A glutamine set among nonpolar side chains marks the binding site on the target, a bacterial MPN domain-containing protein. All structures here are predictions, and each effect on binding is judged from the computed interface rather than measured.

Target sequence: MAIIRMKYTLLDEIARYATGHLPEEACGLIAGSEDENGRLIEKVYYLTNVDHAEDHFTLDPKEQLSAIKDMRANGLKPLGNWHSHPSSPSRPSQEDIKLAFDSNASYMIISFMAENPVLNSFHIENGQVEKEDLRIYSDEYYF

Starting minibinder, 77 residues: GAEEDERRRQAAIRLAERLIAFGLAIAQTEHDRRVLRSYRDILSQLDGKRSYELEILFSNLKLFVHGVRFAAIAAAQ

Computed backbone of the complex, before any changes:
């Protein structure tokens, strides 16, 4: 089970962006670094859902390439996808499970079904889904 | 090694070309054809040095083409 670390400010950023697109699904890419201690999400990319749909998404292909080029320019590794579920739980669909062709990717889903947004991250491989250990943290102040 | 990584990279690009062509042949909507053409347009811009950096893009293309195929099967019923 992979450990995935992300600052609270990025969670807040994703939630604000996805809220602004309701009732449509929002989507994008996640990037950062990875070592023996897990993954660190350092940047989130917000891509156009060209489907403009409430229950599915398609990442704009040109924006995907642009994001990947930006990751390279900033020394960031592509770590996976994120998308929102306006009215369903934070878990991948059966189609997502069947078609997860990048077993090294983290698949993050933010759900607005409950009163407060719920963000989870998933590893998908060979038709199997495993919830990753997503740890949201904040900076500390030092004097 | 390096030669095997190059073969994998070239195979992935050729597969992407075939998937796009297949998708275009069976697509049920102009929306889906536009998405596939957009993927086709960026293939010439892919950096061949680091094909594994592109795995997420190829995964998203495969997912999209599966959706196109599913819609075509449903339309035939």
């Amino acid at each position: 089970m992979a450990i995935i670390r992300m600052k609270y400010t990025l969670l807040d950023e994703i939630a604000r962006y996805a809220t602004g697109h309701l009732p449509e699904e929002a989507c994008g890419l996640i990037a950062g670094s990875e070592d023996e201690n897990g993954r660190l999400i350092e940047k989130v990319y917000y891509l156009t859902n060209v489907d403009h749909a409430e229950d599915h998404f398609t990442l704009d292909p040109k924006e995907q390439l642009s994001a990947i080029k930006d990751m390279r320019a900033n020394g960031l590794k592509p770590l996976g996808n994120w998308h929102s579920h306006p009215s369903s739980p934070s878990r991948p669909s059966q189609e997502d499970i069947k078609l997860a062709f990048d077993s090294n990717a983290s698949y993050m889903i933010i759900s607005f079904m409950a009163e407060n947004p719920v963000l989870n991250s998933f590893h998908i491989e060979n038709g199997q889904v495993e919830k990753e250990d997503l740890r949201i943290y904040s900076d500390e102040y030092y004097f | 090694g390096a030669e095997e990584d190059e073969r994998r990279r070239q195979a992935a690009i050729r597969l992407a070309e075939r998937l796009i062509a297949f998708g275009l042949a069976i697509a049920q909507t102009e929306h889906d054809r536009r998405v596939l053409r957009s993927y086709r347009d960026i293939l010439s811009q892919l950096d061949g040095k680091r094909s594994y950096e592109l795995e997420i893009l190829f995964s998203n293309l495969k997912l999209f083409v599966h959706g196109v195929r599913f819609a075509a099967i449903a339309a035939a019923q």

The binder meets the target mainly through two helices. Helix 2 lies along target V50, T58, P61 and L65, while helix 3 covers target I68, G80, L99 and F101. Both reach the glutamine, target Q64. Each mutant carries one substitution and is compared with the incumbent, the best design so far, from which it is made.

## Mutant 1: H31→Y

H31→Y, in helix 2, makes the design far less likely to bind, by the model. The histidine rests against target V50 and hydrogen-bonds to target D51. With tyrosine, the binder cannot be placed reliably, perhaps because the larger ring cannot present its donor group to the aspartate.

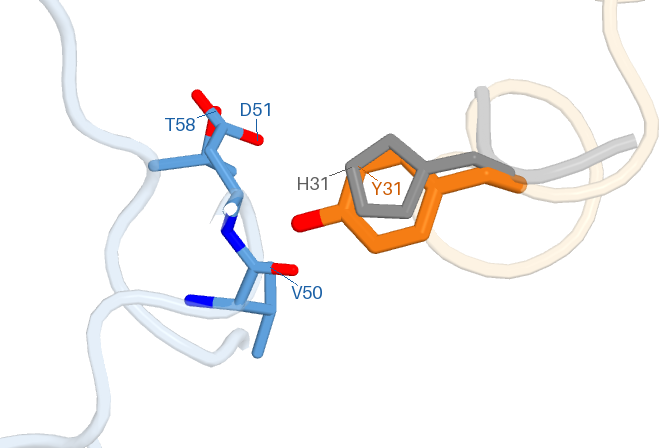
H31→Y overlaid on the earlier design's pose, with the old side chain gray, the new one orange, and target V50, D51 and T58 blue. Here and below, any dashes link polar atoms that lie close in one sampled model; the text goes by what most predictions agree on, which may be fewer bonds.

## Mutant 2: N60→Y

With N60→Y, in helix 3, predicted binding becomes much less likely. The asparagine hydrogen-bonds to target Q64 and N81. Tyrosine keeps a bond to target N81 and adds packing against target L29 and L59, but loses the bond to the glutamine. The added bulk seems a poor exchange for a compact amide.

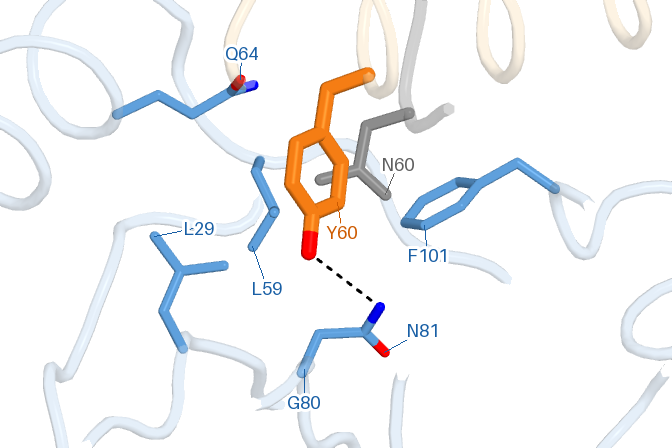
N60→Y among target L29, L59, Q64 and N81.

## Mutant 3: L63→N

The helix 3 substitution L63→N is more likely to bind, by the model, and becomes the incumbent. Leucine simply leans on target L99. Asparagine keeps that contact and hydrogen-bonds to the backbone of target L99 and F101, suggesting that this patch offers polar partners despite its nonpolar side chains. Elsewhere, the backbone of binder G48 gains a hydrogen bond to target R72, while binder S59 and H66 lose packing.

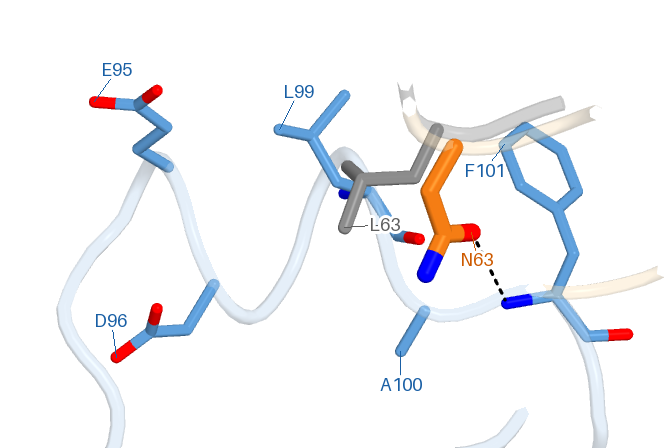
L63→N beside target L99, A100 and F101.

## Mutant 4: I56→F

I56→F, also in helix 3, leaves the modelled design far less likely to bind. Isoleucine sits against target G80, whereas phenylalanine also reaches target L29, I68 and P78. Meanwhile, binder G48, K49 and L54 lose contacts with target R72, K69 and I68, respectively. The ring may gain its packing by displacing the neighbouring part of the binder.

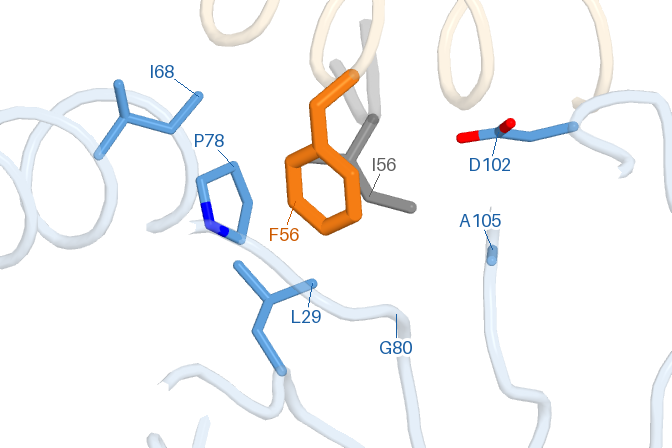
I56→F with target L29, I68, P78 and G80.

## Mutant 5: L57→I

After L57→I in helix 3, the model finds the design about as likely to bind as before. Leucine touches target Q64, and isoleucine extends this to target L65 and I68. Binder G48 and K49 lose their contacts with target R72 and K69, possibly offsetting the gain. The incumbent keeps leucine.

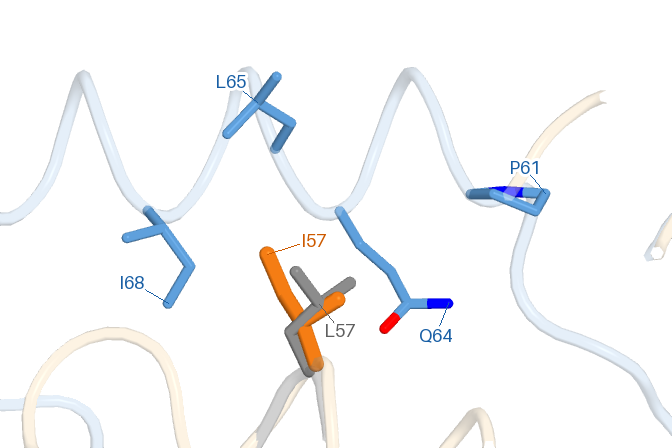
L57→I facing target Q64, L65 and I68.

## Mutant 6: F64→D

F64→D gives a mutant that is much less likely to bind in the prediction. The helix 3 phenylalanine lies against target T58, and no dependable complex emerges with aspartate. A short, charged side chain probably removes nonpolar cover and is itself costly to bury.

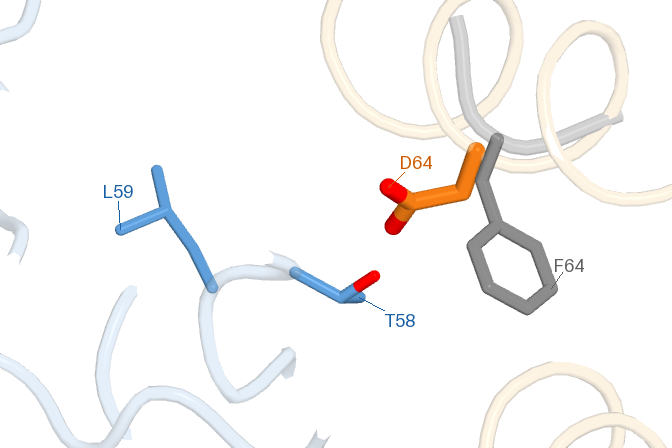
F64→D near target T58 and L59.

## Mutant 7: H31→R

For H31→R, the predicted likelihood of binding is essentially unchanged, and histidine stays. Arginine gives up the contact with target V50 but forms a salt bridge with target D51. Taken with the tyrosine result, this suggests that the position needs a well-placed partner for the aspartate, which either histidine or arginine can supply.

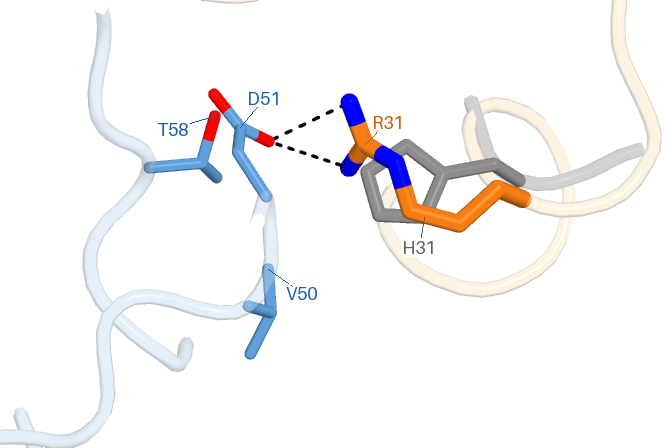
H31→R alongside target V50, D51 and T58.

## Mutant 8: L57→T

L57→T is far less likely to bind than the incumbent, by the model. Leucine's packing against target Q64 gives way to an uncertain binding arrangement. Threonine branches like the tolerated isoleucine, so its smaller size and polar hydroxyl are the more plausible causes.

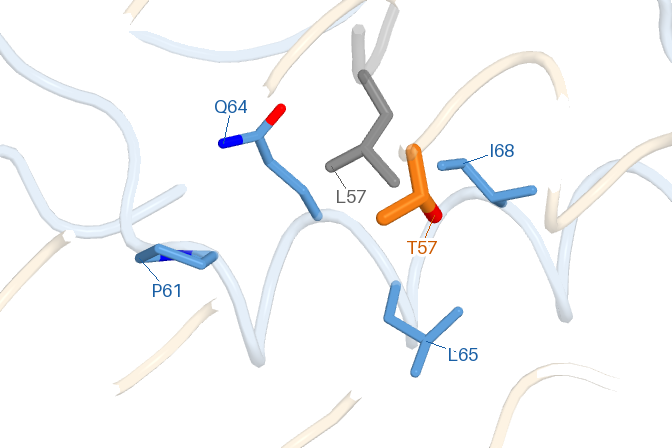
L57→T with target P61, Q64, L65 and I68.

## Mutant 9: Y39→T

Y39→T, in helix 2, makes binding much less likely in the model. Tyrosine lays its ring on target P61 and hydrogen-bonds to target Q64. The threonine mutant has no trustworthy placement; its side chain has a hydroxyl but is presumably too short to do both jobs.

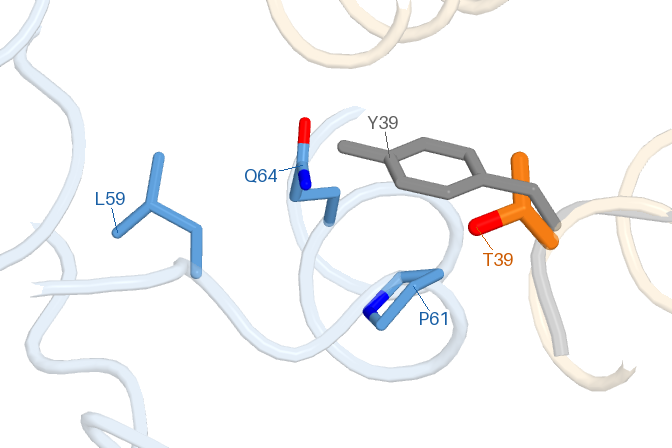
Y39→T overlaid on the earlier design's pose, with target L59, P61 and Q64.

## Mutant 10: Y39→H

With Y39→H, the design is predicted to be far less likely to bind, and its position on the target is unresolved. Histidine offers both a ring and hydrogen-bonding atoms, but may lack the reach to touch target Q64 while covering target P61, as tyrosine does.

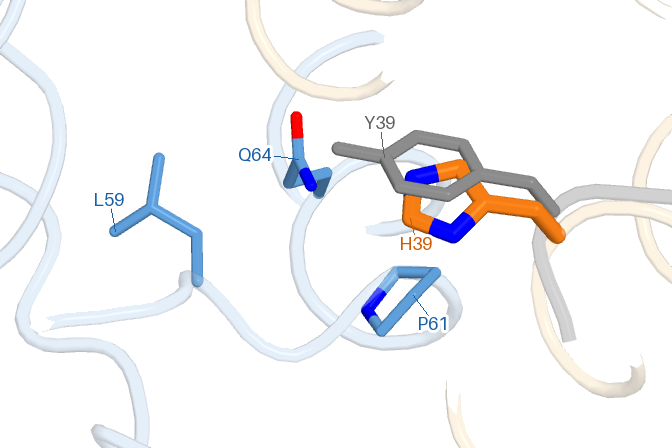
Y39→H beside target L59, P61 and Q64.

## Mutant 11: Y39→S

Y39→S sharply lowers the modelled likelihood of binding. No convincing complex is predicted. Serine has no ring to set against target P61, and its hydroxyl probably lies too near the binder backbone to replace tyrosine's bond to target Q64.

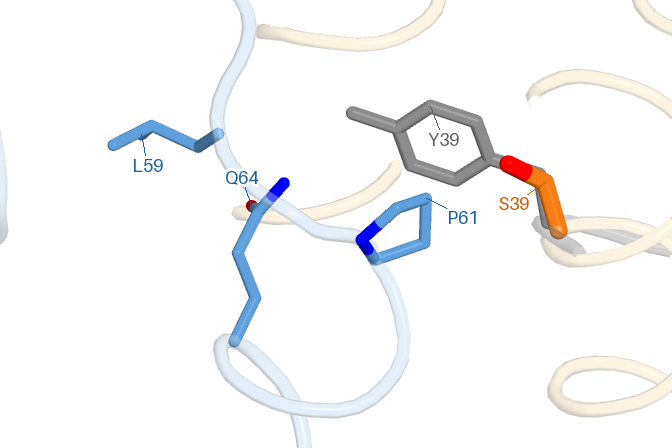
Y39→S laid onto the earlier design's pose, near target L59, P61 and Q64.

## Mutant 12: Y39→F

The Y39→F mutant is much less likely to bind, according to the model. Phenylalanine retains the ring that meets target P61 and lacks only the hydroxyl, yet the binder no longer docks reliably. This points to the hydrogen bond with target Q64 as an important part of tyrosine's contribution.

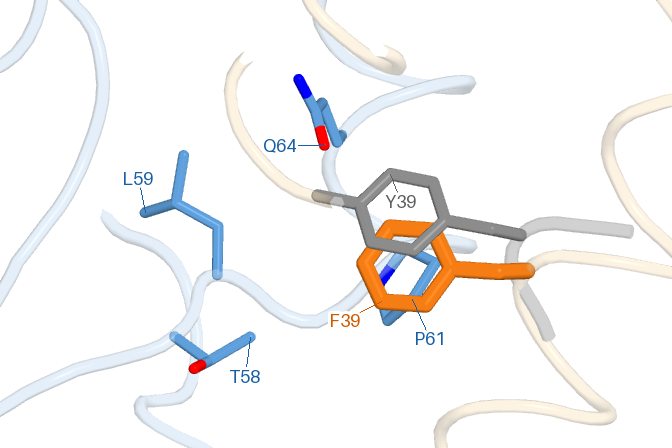
Y39→F with target T58, L59, P61 and Q64.

## Mutant 13: L57→F

L57→F yields a design that the model considers far less likely to bind. Its placement is too uncertain for new contacts to be read, but a rigid ring may not fit where leucine meets target Q64. The variants at this position together suggest a need for a medium-sized aliphatic side chain.

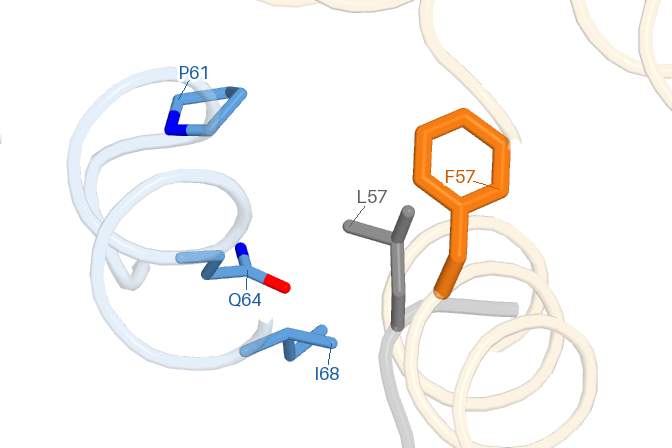
L57→F near target P61, Q64 and I68.

## Mutant 14: N63→G

With N63→G, binding is more likely by the model, and glycine is carried forward. Asparagine's bonds to the backbone of target L99 and F101 disappear, and glycine only grazes these residues. Binder S59 now hydrogen-bonds to the backbone of target F101, binder I56 reaches target L29, and binder D47 pairs with target R72 as binder G48 lets go.

Removing the side chain may let helix 3 settle more favorably. Asparagine's advantage over leucine could therefore also owe something to its smaller size.

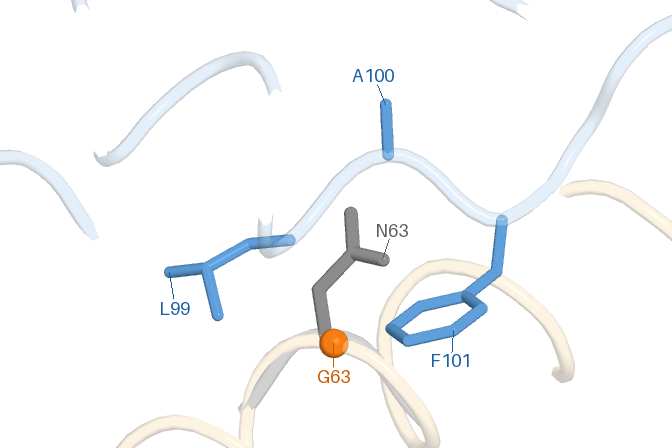
N63→G opposite target L99, A100 and F101.

## Mutant 15: N60→L

N60→L leaves the design much less likely to bind in the model. The incumbent's asparagine hydrogen-bonds to target Q64, which the similarly shaped leucine cannot do, and the mutant finds no well-defined pose. As with tyrosine here, loss of that bond is a reasonable explanation.

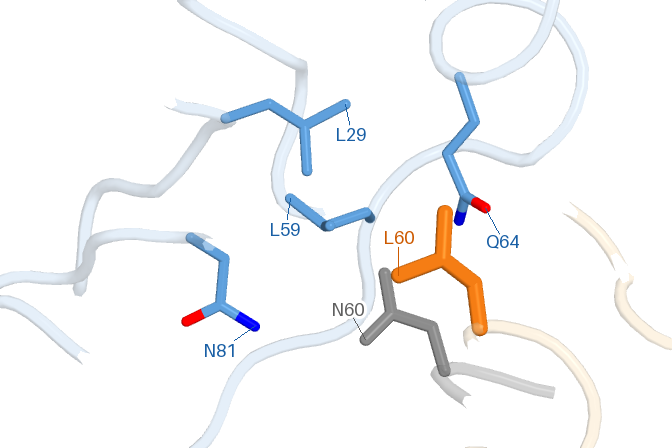
N60→L among target L29, L59, Q64 and N81.

## Mutant 16: K49→L

K49→L, in the loop between helices 2 and 3, is predicted to be more likely to bind and takes over as incumbent. Lysine has no persistent target contact in the preceding design, whereas leucine nestles against target I68 and R72, plausibly extending the nonpolar interface. The backbones of binder Q45 and G48 gain hydrogen bonds to target K69 and R72, respectively, although binder D47 loses its salt bridge and binder Q45 leaves target L65.

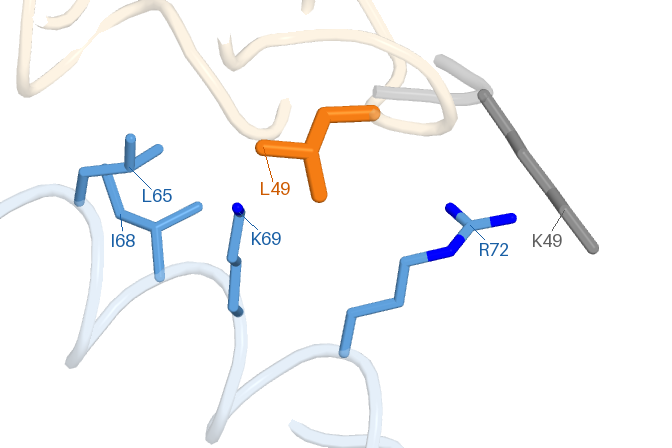
K49→L beside target L65, I68, K69 and R72.

## Mutant 17: Y39→L

After Y39→L, the model rates binding far less likely. Leucine still touches target P61 but loses the hydrogen bond to target Q64. New packing by binder E53, I56 and L57 apparently does not compensate, in keeping with the phenylalanine result at position 39.

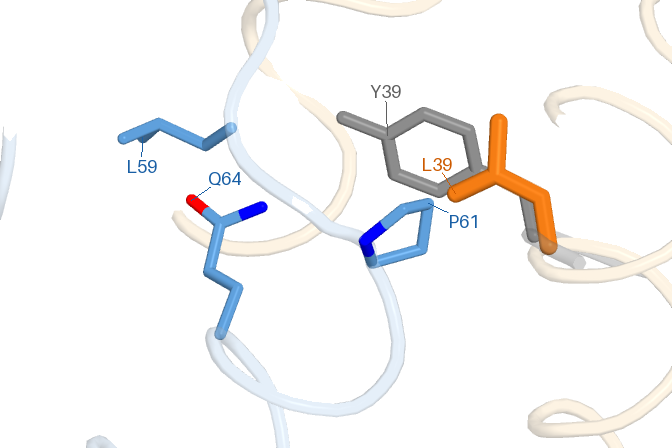
Y39→L next to target L59, P61 and Q64.

## The resulting design

The best design carries K49→L and L63→G, the latter by way of asparagine. By the model, it is far more likely to bind than the start, and its interface is predicted with confidence.

Final sequence: GAEEDERRRQAAIRLAERLIAFGLAIAQTEHDRRVLRSYRDILSQLDGLRSYELEILFSNLKGFVHGVRFAAIAAAQ

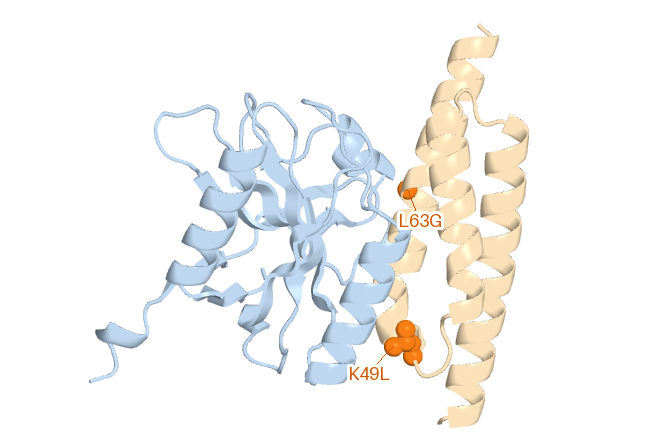
The final complex, with the target pale blue, the binder pale orange and side chains that differ from the start as orange spheres.

The predictions favor a binder that hydrogen-bonds to target Q64 from both helices, through tyrosine at 39 and asparagine at 60. Around this polar centre they prefer fitted nonpolar groups: isoleucine at 56, leucine or isoleucine at 57, phenylalanine at 64 over target T58, and leucine at 49 against target I68 and R72. Binder position 31 suits histidine or arginine facing target D51, and glycine fares best of the residues tried at 63, opposite target L99 and F101.

They disfavor shortening binder Y39 or removing its hydroxyl, giving up the amide at 60, and placing threonine at 57 or aspartate at 64. Large aromatic replacements at 31, 56, 57 and 60 are also predicted to hurt, even where they add contacts.